# Reading mutations at a nanobody interface

The target was a bacterial dinitrogenase iron-molybdenum cofactor biosynthesis domain-containing protein.

Target sequence: MTLHKIAIPILGEEIVPRFDLTTEVIILTTVNDSDIQDKKIIVLPRSSSDELCHTLLAQDINTLICGAIEDEYYEFLKWKKIKVFDGVSGAWASAFKRWQTQTLNPGDILFTRMVEGNFI

Starting nanobody, numbered sequentially rather than by an antibody scheme: EVQLVESGGGVVQPGGSLRLSCAASGSVRWILAYYWYRQAAGIERELIATIDLPGTTDYVDSVKGRFTISRDNSENTMYLQMNSLRAEDTGLYYCAAAFMSVGITTEYWGQGTLVTVSS

All structures and changes in binding described here were computed, not measured.

## 1. p.Pro54Leu

Were the binder to take on p.Pro54Leu in CDR2, the predicted result would be weaker binding. Its Pro54 had rested against target Asp50, Cys53 and Phe76, whereas the variant could not be placed reliably. Leucine perhaps fitted poorly there, and the starting design remained the template for further mutations.

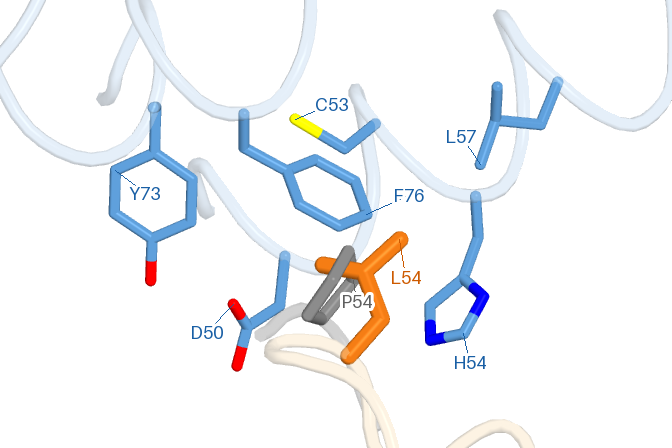
p.Pro54Leu (old side chain gray, new orange) beside target Asp50, Cys53 and Phe76 (blue). Dashes in these pictures mark polar contacts in a single prediction; the description keeps to bonds found in a majority of the models.

## 2. p.Arg29Gly, p.Asp52Ser and p.Leu53Tyr

Together, p.Arg29Gly, p.Asp52Ser and p.Leu53Tyr were flagged for a large predicted affinity loss. The template's Arg29, in CDR1, had no stable partner, but in CDR2, Asp52 touched target Phe76 and Leu53 met target Glu72, Tyr73 and Phe76. The variant had no dependable binding orientation, and no single mutation could be blamed.

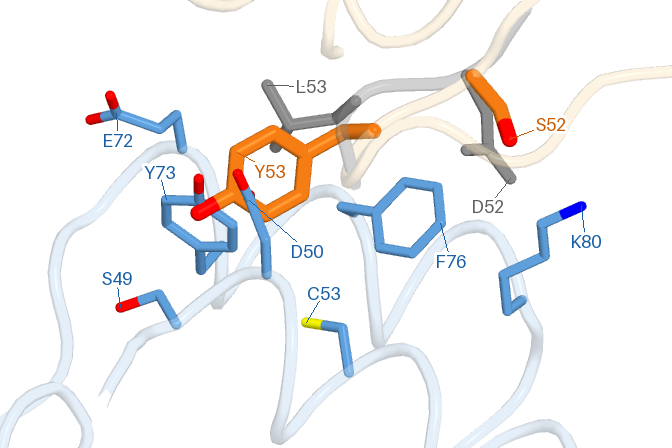
p.Leu53Tyr and p.Asp52Ser overlaid on the template's pose, near target Glu72, Tyr73, Phe76 and Lys80.

## 3. p.Thr56Asn

When introduced into CDR2, p.Thr56Asn severely impaired predicted binding. Binder Thr56 had only grazed target His54, yet the variant gave no trustworthy complex. So faint a contact did not explain the loss.

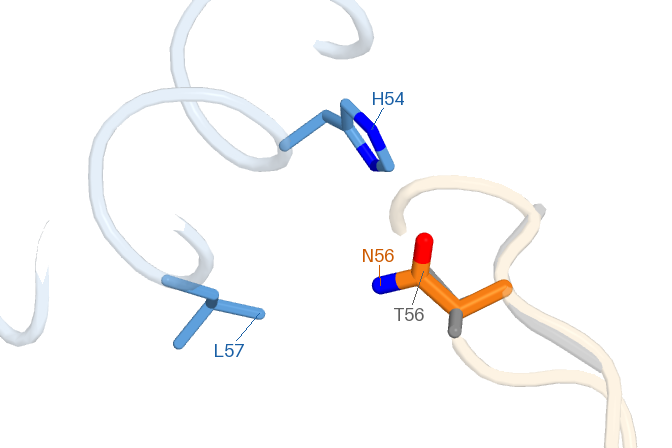
p.Thr56Asn overlaid on the template's pose, near target His54 and Leu57.

## 4. p.Leu32Gln

The CDR1 mutation p.Leu32Gln was evaluated, and the prediction was strongly unfavorable. Binder Leu32 had nestled against Glu75, Phe76 and Trp79 on a target helix. The variant's placement was uncertain, plausibly because a polar amide suited this largely aromatic patch poorly.

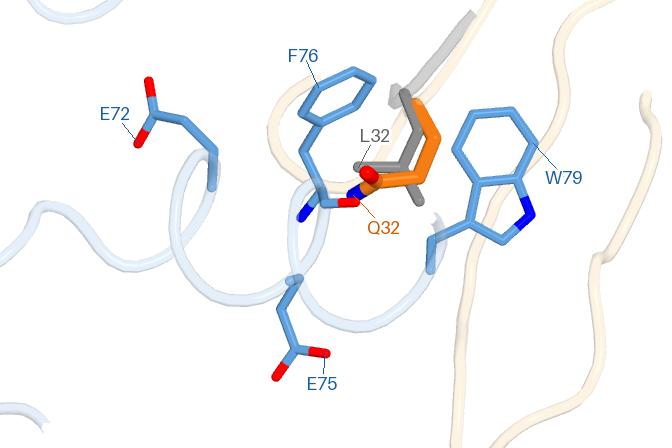
p.Leu32Gln overlaid on the template's pose, near target Glu75, Phe76 and Trp79.

## 5. p.Pro54Ile

The story with p.Pro54Ile was that it bound better in the model. Isoleucine kept proline's contacts with target Asp50, Cys53 and Phe76 and added His54 and Tyr73. Its backbone also hydrogen-bonded to target His54. Since leucine had fared worse, isoleucine's β-branched shape probably mattered.

Elsewhere, target Glu72 gained a salt bridge with binder Arg29 and lost contact with binder Trp30. This variant became the template.

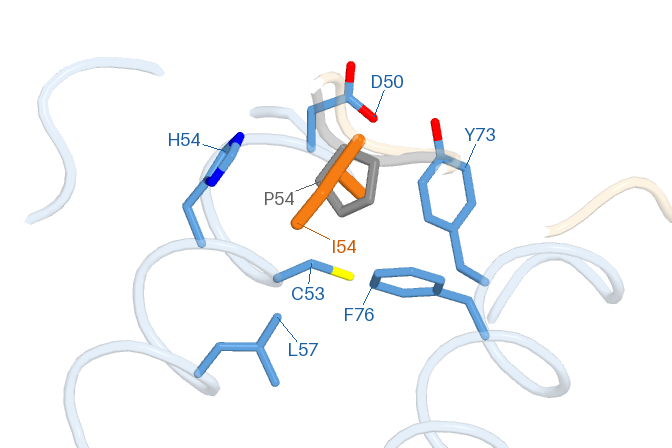
p.Pro54Ile beside target Asp50, Cys53, His54, Tyr73 and Phe76.

## 6. p.Leu53Val

Were the template to take on p.Leu53Val, a large loss of binding would be expected. Binder Leu53 had lain against target Glu72, Tyr73 and Phe76, and with valine no convincing complex emerged. The shorter side chain may have failed to reach the two rings.

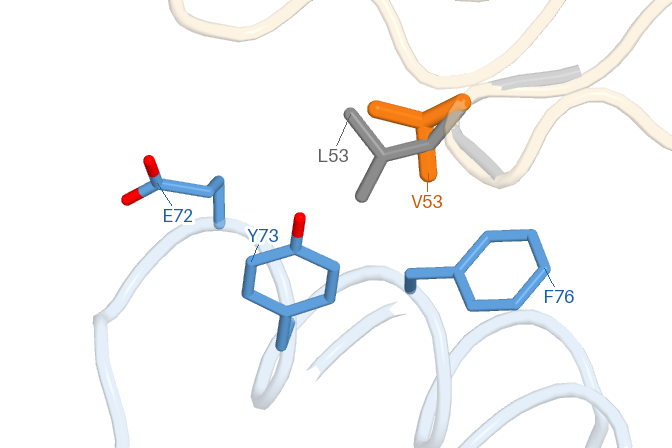
p.Leu53Val beside target Glu72, Tyr73 and Phe76.

## 7. p.Met100Gly

The flag on p.Met100Gly, in CDR3, was a predicted affinity gain. Methionine had leaned on target Glu75 and Trp79, while glycine merely brushed Glu75. However, binder Val102 and Gly103 gained backbone hydrogen bonds to that glutamate, suggesting that removing the side chain let the loop settle against it. The mutation was carried forward.

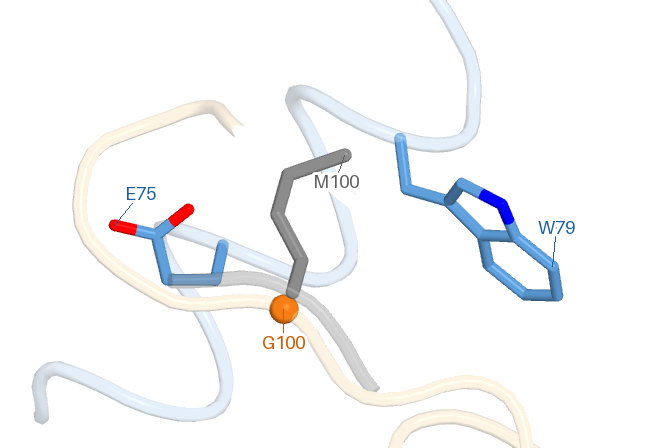
p.Met100Gly beside target Glu75 and Trp79.

## 8. p.Arg29Glu, p.Ala33Ile and p.Gly103Arg

When introduced together, p.Arg29Glu, p.Ala33Ile and p.Gly103Arg greatly impaired modelled binding. The template's Arg29 had paired with target Glu72, its Ala33 in CDR1 had touched target Trp79, and its Gly103 had bonded to target Glu75. The variant found no reliable placement. Charge repulsion, crowding or a disturbed loop could each have contributed.

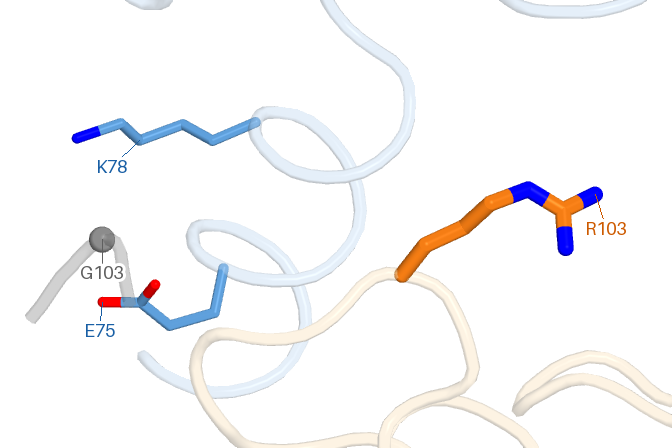
p.Gly103Arg overlaid on the template's pose, near target Glu75 and Lys78.

## 9. p.Gly103Tyr

On evaluation of p.Gly103Tyr, the computed call was unfavorable. Tyrosine lost glycine's backbone hydrogen bond to target Glu75 and found no lasting contact, perhaps because the loop needed glycine's flexibility. A template salt bridge from binder Asp52 to target Lys80 also disappeared, although binder Ile54 regained an intermittent contact with target Tyr73.

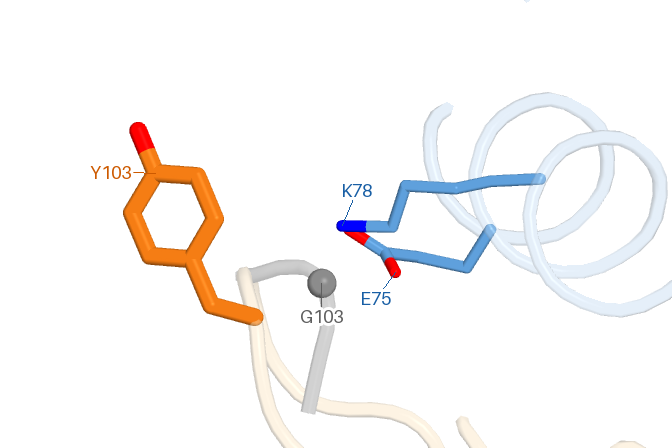
p.Gly103Tyr beside target Glu75 and Lys78.

## 10. p.Asp52Gly, p.Leu53Val and p.Gly100Val

With p.Asp52Gly, p.Leu53Val and p.Gly100Val, the upshot was far weaker predicted binding. Binder Asp52 had engaged target Phe76 and Lys80, Leu53 had covered target Tyr73 and Phe76, and Gly100 had skimmed target Glu75. No clear binding mode remained. Because p.Leu53Val had been very costly alone, the other two mutations could not be judged.

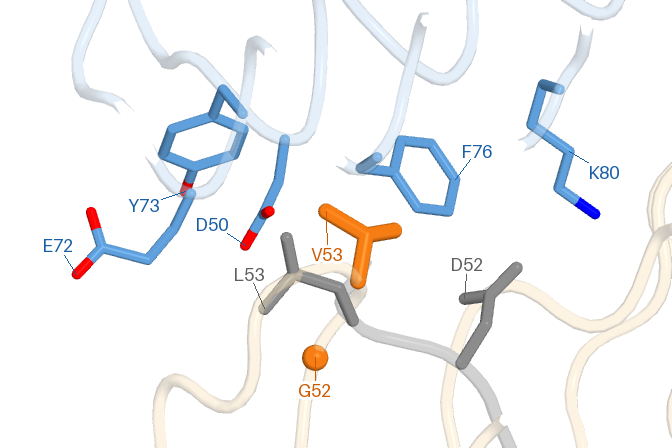
p.Leu53Val and p.Asp52Gly beside target Tyr73, Phe76 and Lys80.

## 11. p.Trp30Asn

Were CDR1 to take on p.Trp30Asn, the modelled result would be improved binding. Tryptophan had spread across target Asp71, Glu72 and Glu75. Asparagine hydrogen-bonded to Asp71 and still touched Glu72, so a small polar donor apparently suited this acidic patch. Binder Arg29 added packing against target Glu72, while binder Asp52 lost its bridge to target Lys80. The mutation joined the template.

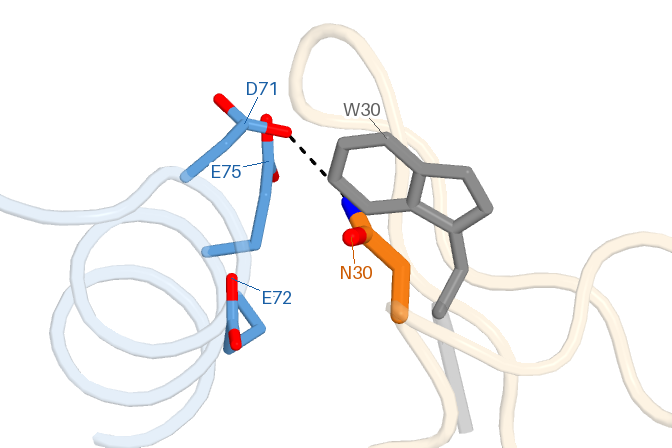
p.Trp30Asn beside target Asp71, Glu72 and Glu75.

## 12. p.Asn30Pro

The flag on p.Asn30Pro was a predicted affinity loss. Proline touched target Glu72 and Glu75, but it has no hydrogen to donate, and the bond to target Asp71 vanished. Binder Arg29 also let go of target Glu72. These lost polar contacts likely outweighed the new packing.

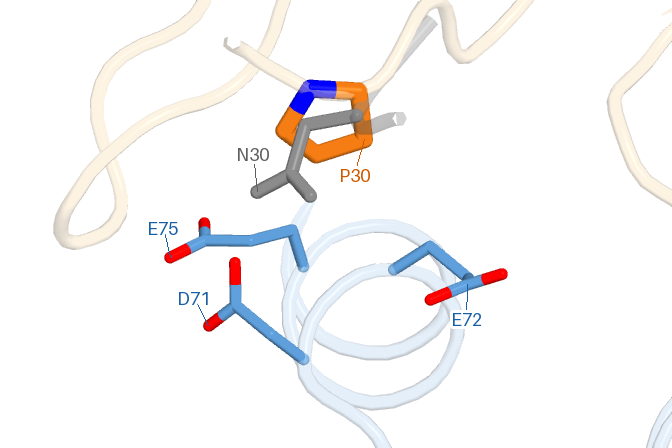
p.Asn30Pro beside target Asp71, Glu72 and Glu75.

## 13. p.Leu32Phe

When introduced into the template, p.Leu32Phe sharply impaired predicted binding. Like leucine, phenylalanine met target Glu75, Phe76 and Trp79. However, binder Arg29 and Asn30 lost packing against target Glu72, and binder Thr105 left target Trp79, although binder Asp52 recovered its bridge to target Lys80. The bulkier ring may have displaced its neighbors.

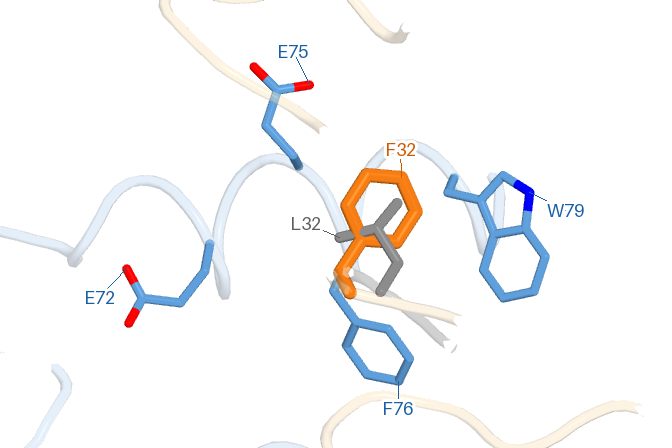
p.Leu32Phe beside target Glu72, Glu75, Phe76 and Trp79.

## 14. p.Ala98Thr, p.Phe99Gln and p.Val102Arg

The CDR3 mutations p.Ala98Thr, p.Phe99Gln and p.Val102Arg were evaluated together, and the prediction was favorable. Threonine pressed against target Trp79, which alanine had scarcely reached in the template. Position 99 had no steady partner before or after, and arginine retained valine's backbone hydrogen bond to target Glu75. Binder Arg29 lost its hold on target Glu72.

Better packing or added positive charge near an acidic surface might have helped, but the credit could not be divided. All three entered the template.

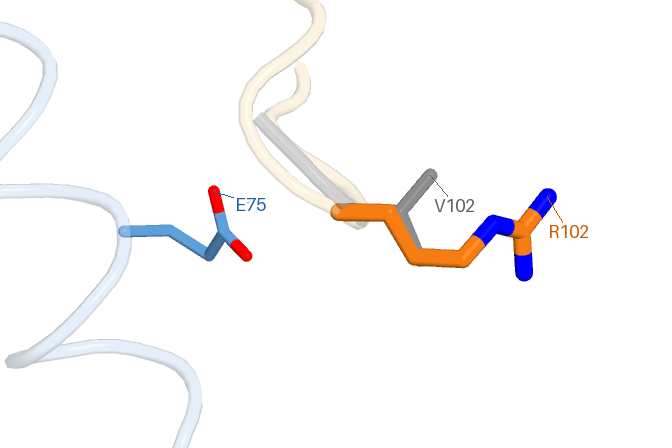
p.Val102Arg beside target Glu75.

## 15. p.Val28Thr

The story with p.Val28Thr was that predicted binding stayed about the same. Neither residue at this CDR1 position made a persistent target contact. Binder Ile54 again picked up target Tyr73, but the mutation was not kept.

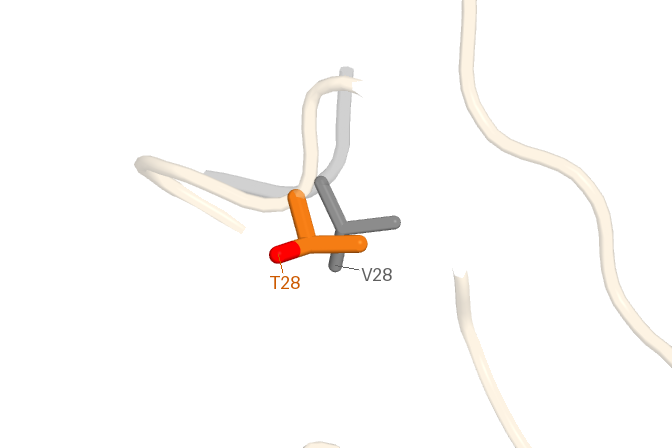
p.Val28Thr, with no target residue close enough to draw.

## 16. p.Arg102Asn

Were the binder to take on p.Arg102Asn, essentially no change in binding would be expected. Asparagine made the same backbone hydrogen bond to target Glu75, suggesting that arginine's charge had contributed little. The template retained Arg102.

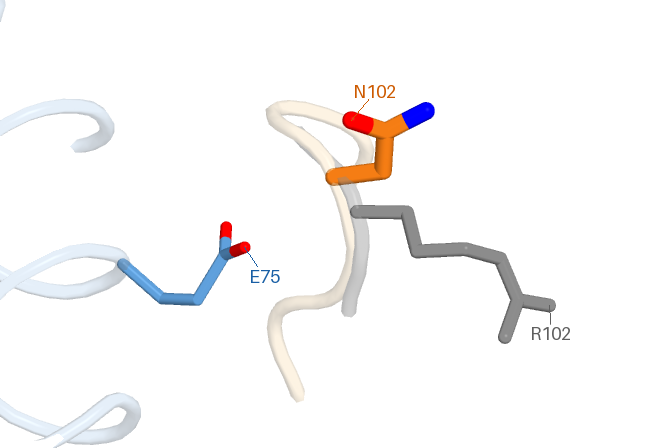
p.Arg102Asn beside target Glu75.

## 17. p.Thr98Trp

The mutation p.Thr98Trp was flagged for a computed affinity loss. Both side chains lay against target Trp79, so the contacts did not explain the difference. Tryptophan may simply have been too bulky.

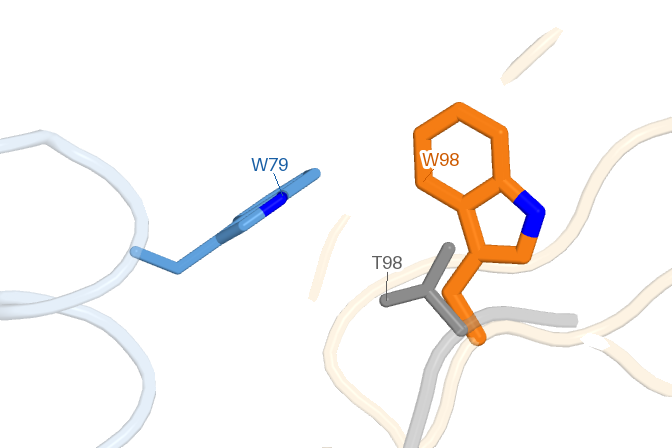
p.Thr98Trp beside target Trp79.

## 18. p.Ile54Phe

When introduced into CDR2, p.Ile54Phe greatly impaired predicted binding. Phenylalanine kept the contacts with target Asp50, Cys53, His54 and Phe76 and added Tyr73, but the backbone hydrogen bond to target His54 disappeared. Accommodating the ring possibly shifted the loop.

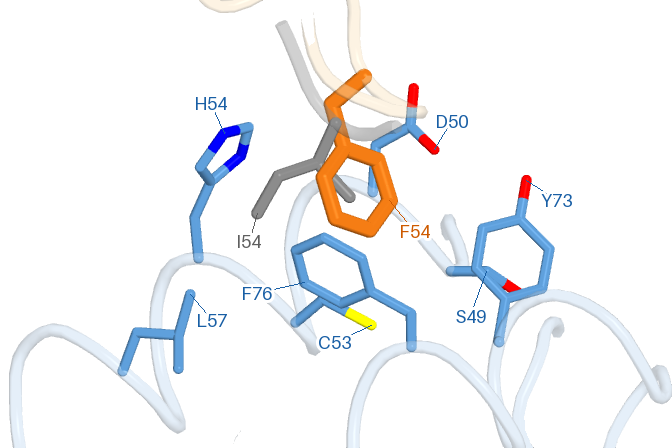
p.Ile54Phe beside target Asp50, Cys53, His54, Tyr73 and Phe76.

## What the predictions favored

The best design was variant 14, carrying p.Trp30Asn, p.Pro54Ile, p.Ala98Thr, p.Phe99Gln, p.Met100Gly and p.Val102Arg. It was predicted to bind far better than the start, with a confidently modelled interface.

Its sequence: EVQLVESGGGVVQPGGSLRLSCAASGSVRNILAYYWYRQAAGIERELIATIDLIGTTDYVDSVKGRFTISRDNSENTMYLQMNSLRAEDTGLYYCAATQGSRGITTEYWGQGTLVTVSS

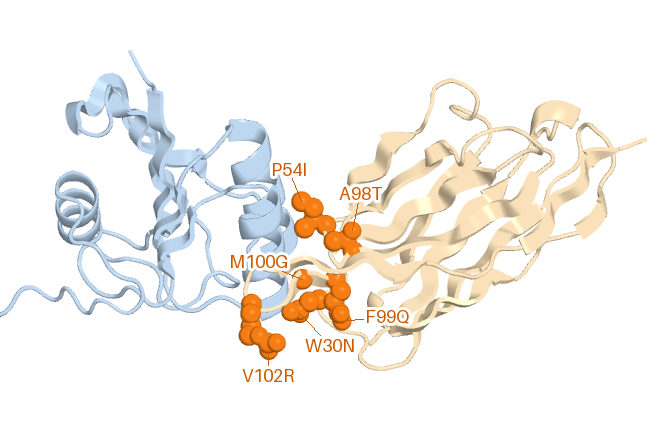
The whole final complex, with the target pale blue, the binder pale orange and side chains that differ from the start as orange spheres.

The predictions favored closely fitted aliphatic side chains around target Phe76: binder Leu32, Leu53 and Ile54, the last also bonding through its backbone to target His54. In the best design, the binder's small Ala33 and Thr98 met target Trp79, and its Asp52 touched target Phe76 and bridged to Lys80, though their individual contributions were less certain.

The target's acidic residues appeared to prefer hydrogen bonds to bulk. Target Asp71 paired with binder Asn30, and target Glu75 with the binder backbone at 102 and 103. That loop did best with glycine at 100 and 103, while the side chain at 102 seemed to matter little.

The changes to avoid, by these predictions, were glutamine or phenylalanine at binder position 32, valine at 53, leucine or phenylalanine at 54, proline at 30, asparagine at 56, and large aromatic rings at 98 or 103.